# Edits to a minibinder against Pseudomonas L-asparaginase 2

The target was L-asparaginase 2 from Pseudomonas, possibly a single domain of it.

Target sequence: MTLPLPSRTSHKVALLEASLSADALLVEQLVRLGYEGLVIAGFGAGHLSELWAEVLQPIAAKIPVIVGSRTGAGSTAFNTYGFKGGEIDLTRKGLHMSGFLCPRKARLLLWLLIGCGQQSRLKNFLRDLSVGG

Starting binder sequence: SEIFEVDGFVVEVVESDDGKTVTLYIYDKDDVDPDDPDSDHSLASMEIPLEKSEEYIESLKGLN

Modelled complex:
Amino acid sequence: MTLPLPSRTSHKVALLEASLSADALLVEQLVRLGYEGLVIAGFGAGHLSELWAEVLQPIAAKIPVIVGSRTGAGSTAFNTYGFKGGEIDLTRKGLHMSGFLCPRKARLLLWLLIGCGQQSRLKNFLRDLSVGG
Amino acid sequence: SEIFEVDGFVVEVVESDDGKTVTLYIYDKDDVDPDDPDSDHSLASMEIPLEKSEEYIESLKGLN
């Protein structure tokens, strides 16, 4: 996919691992510090605790938030688990599931898109990149 | 051309024939076939003026 000329190089995208973070409320500080994107390495097939899901919902309305698997292997689940913090719940809350992209790749993708002003196309890029070629 | 890695991607930097621009080609490292390099397809590409390219490339490398 051809990206337009990037207009920004100093914007910030965070990558956090859910199991290593002491408190989901710390992510609110990232928005205040000017972070423009967020990737969470979640449990199993890309799941979060109910607390993390609730904290991330208002943040996802402000900046793009992607959830991947902290294992870095396989795909995140799609349309499989309905519990709070499962992928159905996260998608309803405006979060994006990374699919086959590991959290590190998802962070780079998001950084590229934001720098080019293409963050509105994130869902399309995640679909195209996570399916493989 | 220059080649480097960032977070499981391979980035190839190709200068234009007139030297005024560079094109970055971004490949998923897991999709690169060393036995058939002509089959490699970039996931994304962008063309950047030469005078802006060094700053952008350094920013991209700093994401590691």

All structures and binding outcomes below were computed, not measured, and are at best plausible estimates.

## Aspartate 7 to serine, methionine 46 to phenylalanine and glutamate 47 to aspartate

These binder edits gave a far poorer predicted binder than the starting design, which served as the first reference. Asp7, in a loop, had rested against target Arg104. On the fourth strand, Met46 had contacted target Leu3 and Pro6, while Glu47 only grazed target Leu5. The variant could not be placed reliably, so no single edit could be blamed.

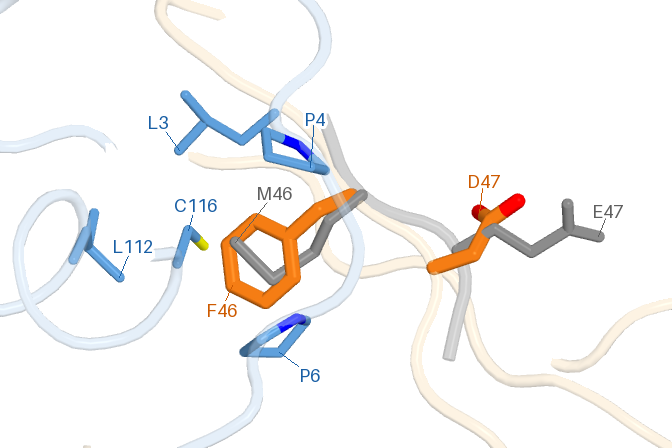
Methionine 46 to phenylalanine and glutamate 47 to aspartate near target Leu3, Pro4 and Pro6, with old side chains gray, new ones orange and target residues blue. Throughout, dashed lines are the polar contacts of just the one model drawn; the text follows the consensus of the predictions, so the two can differ.

## Glycine 8 to serine and leucine 60 to tyrosine

The calculation strongly disfavored this pair. Gly8, in the loop, had hardly reached target Lys105, whereas Leu60 on the helix had lain against target Trp111. No dependable binding arrangement emerged. Tyrosine may have been too bulky, or the loop may have needed glycine's flexibility.

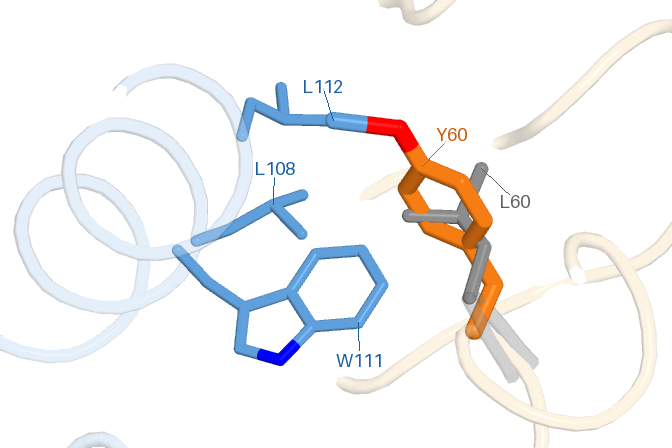
Leucine 60 to tyrosine beside target Leu108, Trp111 and Leu112.

## Aspartate 7 to alanine and tyrosine 56 to serine

This variant was predicted to bind far worse, and its position on the target was uncertain. Besides shortening the side chain facing target Arg104, it removed a helix residue's ring that had spanned target Pro6, Thr9 and Trp111. Serine probably could not cover so broad a surface.

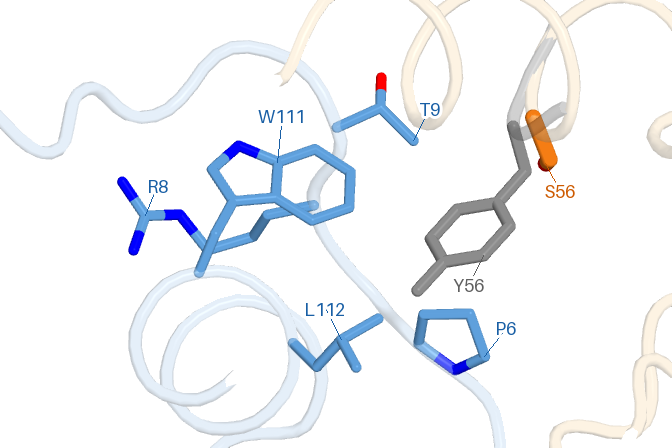
Tyrosine 56 to serine near target Pro6, Thr9 and Trp111, with the variant laid onto the reference pose.

## Tyrosine 56 to asparagine and leucine 63 to tyrosine

The modelled interaction became much weaker, with no trustworthy complex. Leu63 had touched target Trp111 and made a backbone hydrogen bond to target Arg107. Both edits therefore altered the helix's grip on Trp111, and a small polar amide was presumably a poor substitute for the Tyr56 ring.

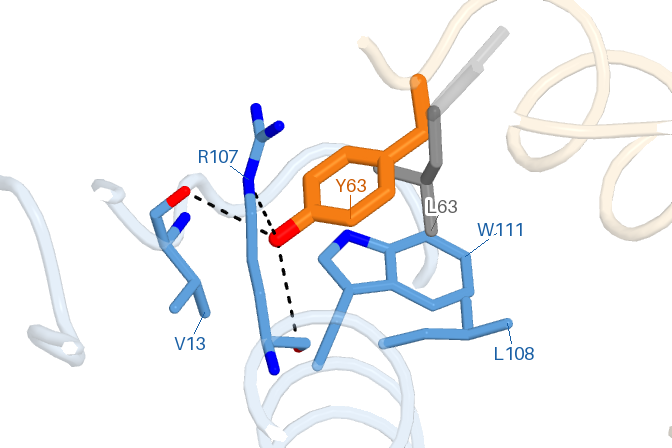
Leucine 63 to tyrosine beside target Arg107, Leu108 and Trp111.

## Aspartate 7 to serine, phenylalanine 9 to leucine and lysine 52 to arginine

The three edits produced a far better predicted binder, which became the reference. Ser7 kept the contact with target Arg104 and added target Leu108. Leu9, on the second strand, lay against target Lys105 and Leu108 as phenylalanine had. On the helix, Lys52 had made no lasting contact, but Arg52 leaned on target Leu5 and hydrogen-bonded to the backbone of target Pro6.

Arginine's long reach and multiple hydrogen-bond donors plausibly suited this loop of the target, although its contribution was not isolated. The gain came despite a lost salt bridge between binder Asp30 and target Lys105.

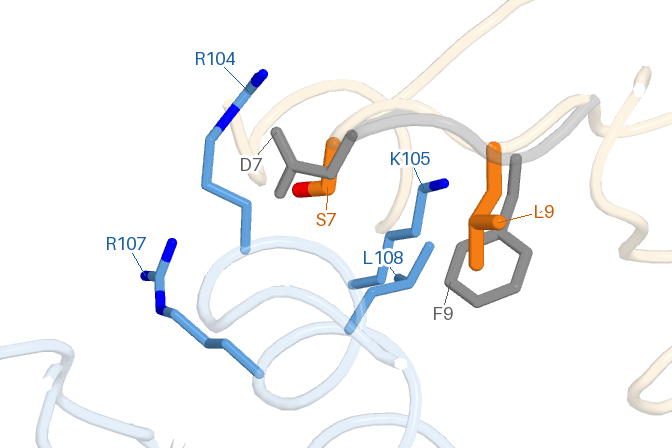
Aspartate 7 to serine and phenylalanine 9 to leucine near target Arg104, Lys105 and Leu108.

## Valine 6 to isoleucine, leucine 9 to alanine and serine 59 to glutamate

This combination was predicted to bind worse than the new reference. Val6, on the first strand, and Leu9 had both pressed against target Leu108, which their replacements scarcely reached. On the helix, Glu59 retained serine's contacts with target Thr9 and Trp111. Binder Asp30 regained its salt bridge, but binder Leu43 lost a backbone hydrogen bond to target Met1. Thinner nonpolar cover around Leu108 was one likely cost.

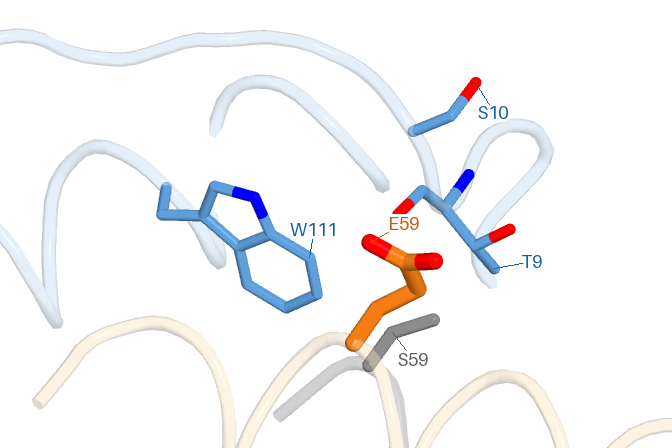
Serine 59 to glutamate beside target Thr9, Ser10 and Trp111.

## Glycine 8 to glutamine and serine 45 to proline

Predicted binding was much worse, and the binder found no convincing placement. Gly8 had only brushed target Arg104 and Lys105, but Ser45 had paired the fourth strand with target Met1 and Leu3 through backbone hydrogen bonds. Proline lacks an amide hydrogen and distorts strands, so it probably disrupted this pairing, though the loop edit may also have hurt.

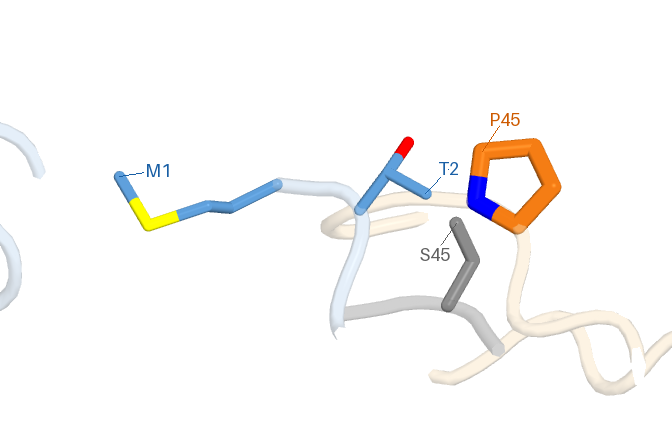
Serine 45 to proline near target Met1 and Thr2, with the variant laid onto the reference pose.

## Valine 6 to phenylalanine, serine 7 to glutamate and isoleucine 26 to valine

The calculation heavily disfavored this variant. Glu7 formed a salt bridge with target Arg104, but neither it nor Phe6 kept the earlier contact with target Leu108. On the third strand, Ile26 had sat against target Leu112, which the shorter valine only skimmed. Binder Leu60 and Leu63 picked up Leu108, yet these contacts and the new charge pair apparently did not compensate.

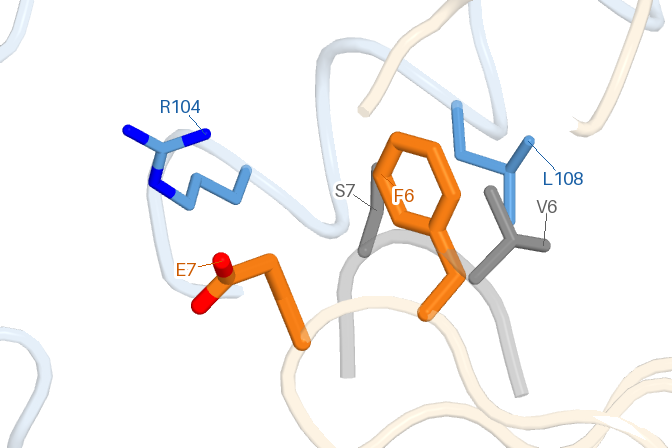
Serine 7 to glutamate and valine 6 to phenylalanine near target Arg104 and Leu108.

## Arginine 52 to phenylalanine and tyrosine 56 to methionine

A far poorer predicted binder resulted. Phe52 lost arginine's hold on target Leu5 and Pro6, and its ring could not supply the hydrogen bond. Met56 still met target Pro6 and Trp111 but no longer Thr9. Although binder Glu55 gained a hydrogen bond to that threonine, the helix seemed less well anchored to the target's N-terminal segment.

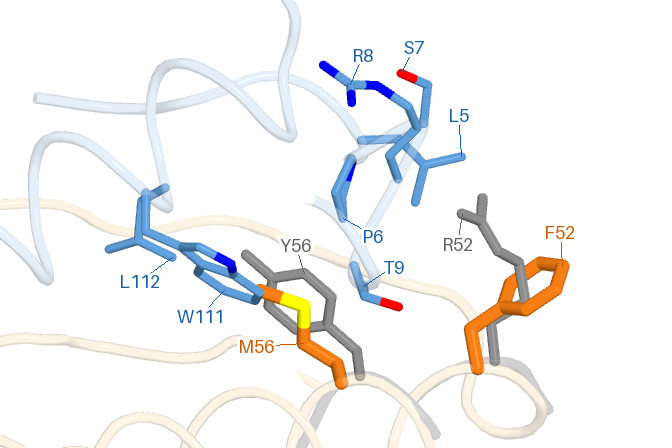
Tyrosine 56 to methionine and arginine 52 to phenylalanine near target Leu5, Pro6, Thr9 and Trp111.

## Leucine 9 to glutamine and aspartate 28 to glycine

With these edits the modelled interaction weakened greatly. Gln9 still touched target Lys105 and Leu108, but brought a polar amide to a largely nonpolar contact. Glycine removed the salt bridge from the Asp28 loop to target Lys105. Binder Val6 and Ser7 also lost their contacts, suggesting that this whole edge had loosened.

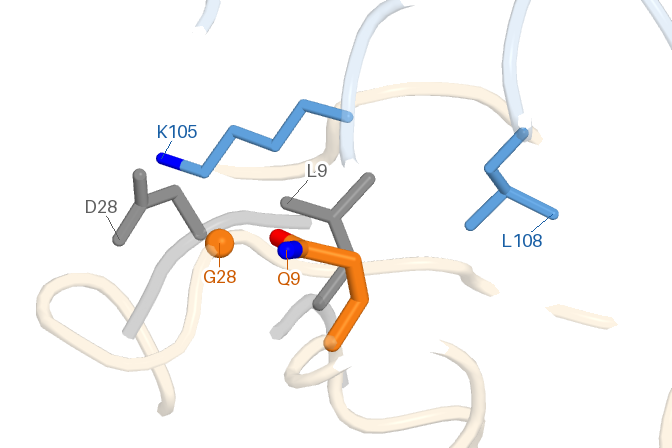
Leucine 9 to glutamine and aspartate 28 to glycine beside target Lys105 and Leu108.

## Isoleucine 26 to serine, methionine 46 to leucine and tyrosine 56 to phenylalanine

The variant was predicted to bind far worse and had no reliable orientation. Serine removed the nonpolar bulk facing target Leu112, leucine reshaped the side chain by target Leu3, and phenylalanine took the hydroxyl from the ring beside target Trp111. The first was the most drastic change chemically, but the milder two could not be cleared.

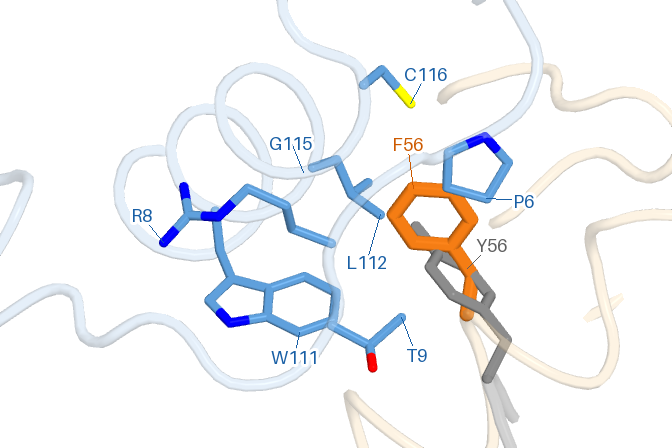
Tyrosine 56 to phenylalanine among target Pro6, Thr9, Trp111 and Leu112.

## Serine 7 to aspartate and glycine 8 to aspartate

This more acidic loop was disfavored by the calculation. Asp7 kept serine's contacts with target Arg104 and Leu108. Unlike the glycine, Asp8 formed a salt bridge with target Arg104 and rested on target Lys105, and binder Asp30 recovered its own bridge. The contacts did not explain the decline; losing glycine may have strained the loop.

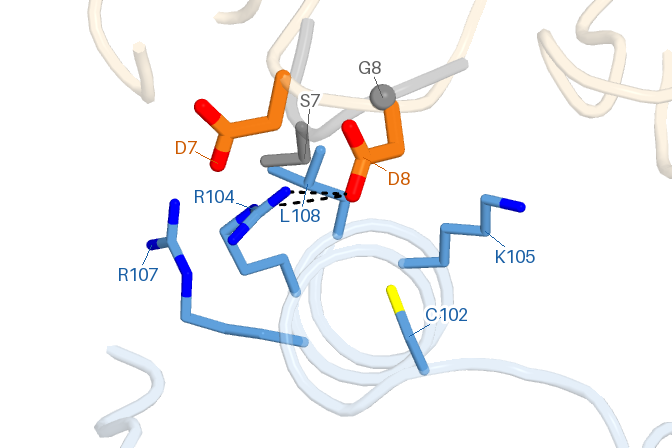
Serine 7 to aspartate and glycine 8 to aspartate near target Arg104, Lys105 and Leu108.

## Valine 6 to leucine and glutamate 55 to threonine

Predicted binding was essentially unchanged, and the reference was retained. Leu6 took over valine's contact with target Leu108, while Thr55 gave up only a marginal approach from the helix to target Thr9. Both positions appeared to allow some latitude.

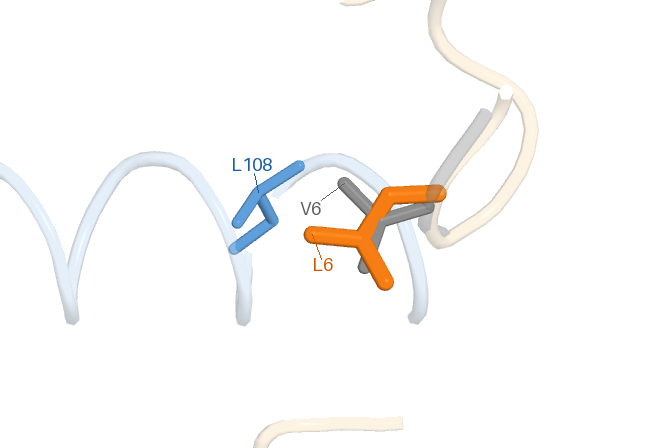
Valine 6 to leucine beside target Leu108.

## Leucine 43 to tyrosine and asparagine 64 to glutamate

The calculation found little difference, so neither edit was kept. On the fourth strand, Tyr43 preserved the contact with target Leu129 and added target Leu109, but lost the backbone hydrogen bond to target Met1, changes that may have cancelled. At the binder's C-terminus, Glu64 dropped asparagine's faint contact with target Arg104.

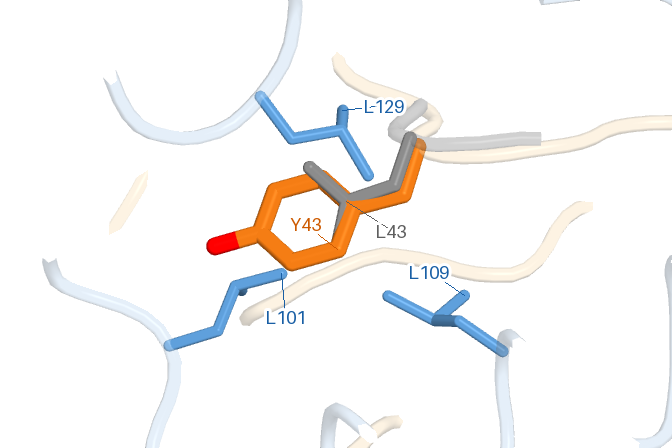
Leucine 43 to tyrosine near target Leu101, Leu109 and Leu129.

## Alanine 44 to valine and serine 59 to glutamate

The modelled interaction grew stronger, and both edits entered the reference. Val44 kept alanine's contact with target Leu3 and also reached target Phe125, while binder Ser45 gained a hydrogen bond to target Thr2. Glu59 touched target Thr9 but, in this model, not Trp111. Valine, which suits strands and added nonpolar bulk, was the likelier contributor, though it was not tested alone.

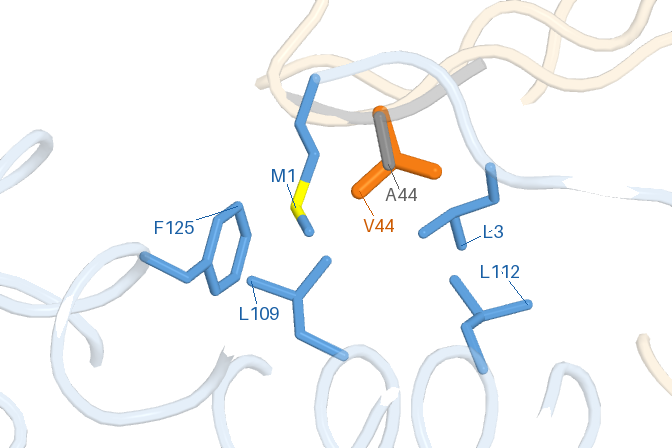
Alanine 44 to valine among target Met1, Leu3, Leu109, Leu112 and Phe125.

## Aspartate 38 to serine and leucine 60 to isoleucine

This pair yielded a better predicted binder and was carried forward. Loop position 38 made no persistent contact with either side chain. At position 60, isoleucine lay against target Leu112 where leucine had met target Trp111. Its different branching may have fitted the target helix more closely, although an indirect effect of removing the loop's charge remained possible.

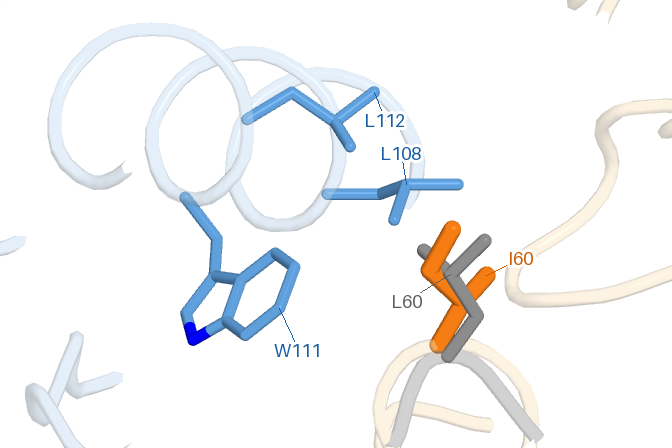
Leucine 60 to isoleucine beside target Leu108, Trp111 and Leu112.

## Serine 7 to asparagine and isoleucine 26 to leucine

These edits were predicted to make binding worse. Asn7 retained serine's contacts and added hydrogen bonds to the backbone of target Arg104 and Lys105. Leu26 touched target Leu108 as well as Leu112, and binder Met46 gained target Pro6. These added contacts left the outcome unexplained.

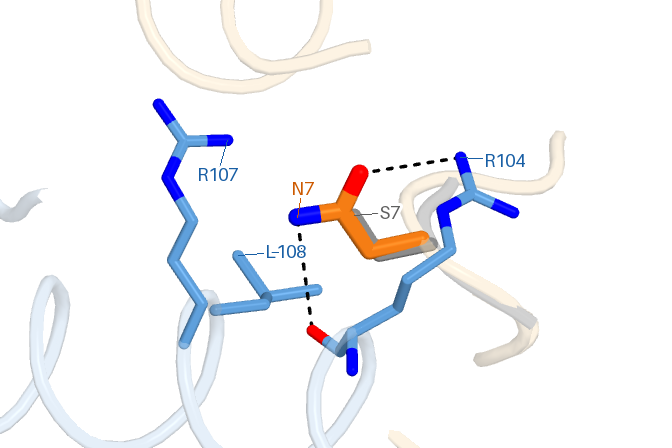
Serine 7 to asparagine near target Arg104, Arg107 and Leu108.

## The final design and what the target favored

The best design carried Ser7, Leu9, Ser38, Val44, Arg52, Glu59 and Ile60. It was a far better predicted binder than the start, with a confidently modelled interface.

Final binder sequence: SEIFEVSGLVVEVVESDDGKTVTLYIYDKDDVDPDDPSSDHSLVSMEIPLERSEEYIEEIKGLN

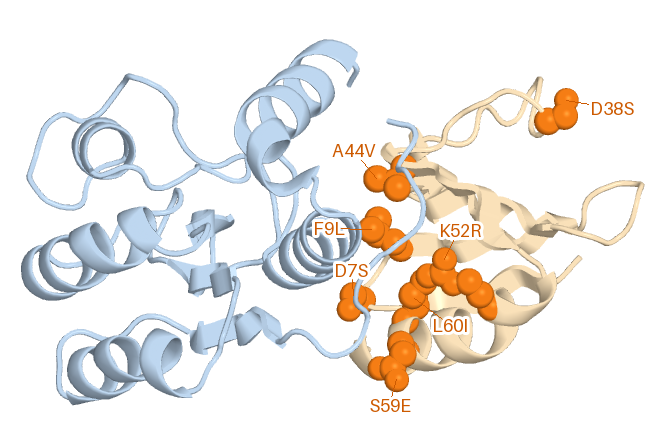
The final complex, with the target pale blue, the binder pale orange and side chains that differ from the start as orange spheres.

Since edits always came in groups, individual preferences were inferences. Along the target's N-terminal segment, the predictions favored a regular strand, with binder Leu43 and Ser45 pairing to the backbone of target Met1 and Leu3. Nonpolar side chains supported it: Val44 against target Leu3 and Phe125, Met46 against target Leu3, and Pro49 against target Leu5. A long hydrogen-bond donor, Arg52, reached the backbone of target Pro6.

Against the target helix, the predictions favored medium-sized aliphatic side chains: Leu9 on target Leu108 and Leu109, Ile26 and Ile60 on target Leu112, and Leu63 on target Trp111, which Glu59 also touched. Tyr56 linked the two regions by covering target Pro6, Thr9 and Trp111, and every variant replacing it fared far worse. At the positively charged edge, the favored arrangement was a small Ser7 by target Arg104, a flexible Gly8, and an acidic Asp28 paired with target Lys105.

The predictions argued against proline in the pairing strand, small or polar residues at binder positions 9, 26 and 56, and aromatic rings at 6, 52, 60 and 63. Extra salt bridges or hydrogen bonds from positions 7 and 8 never accompanied an improvement in predicted binding.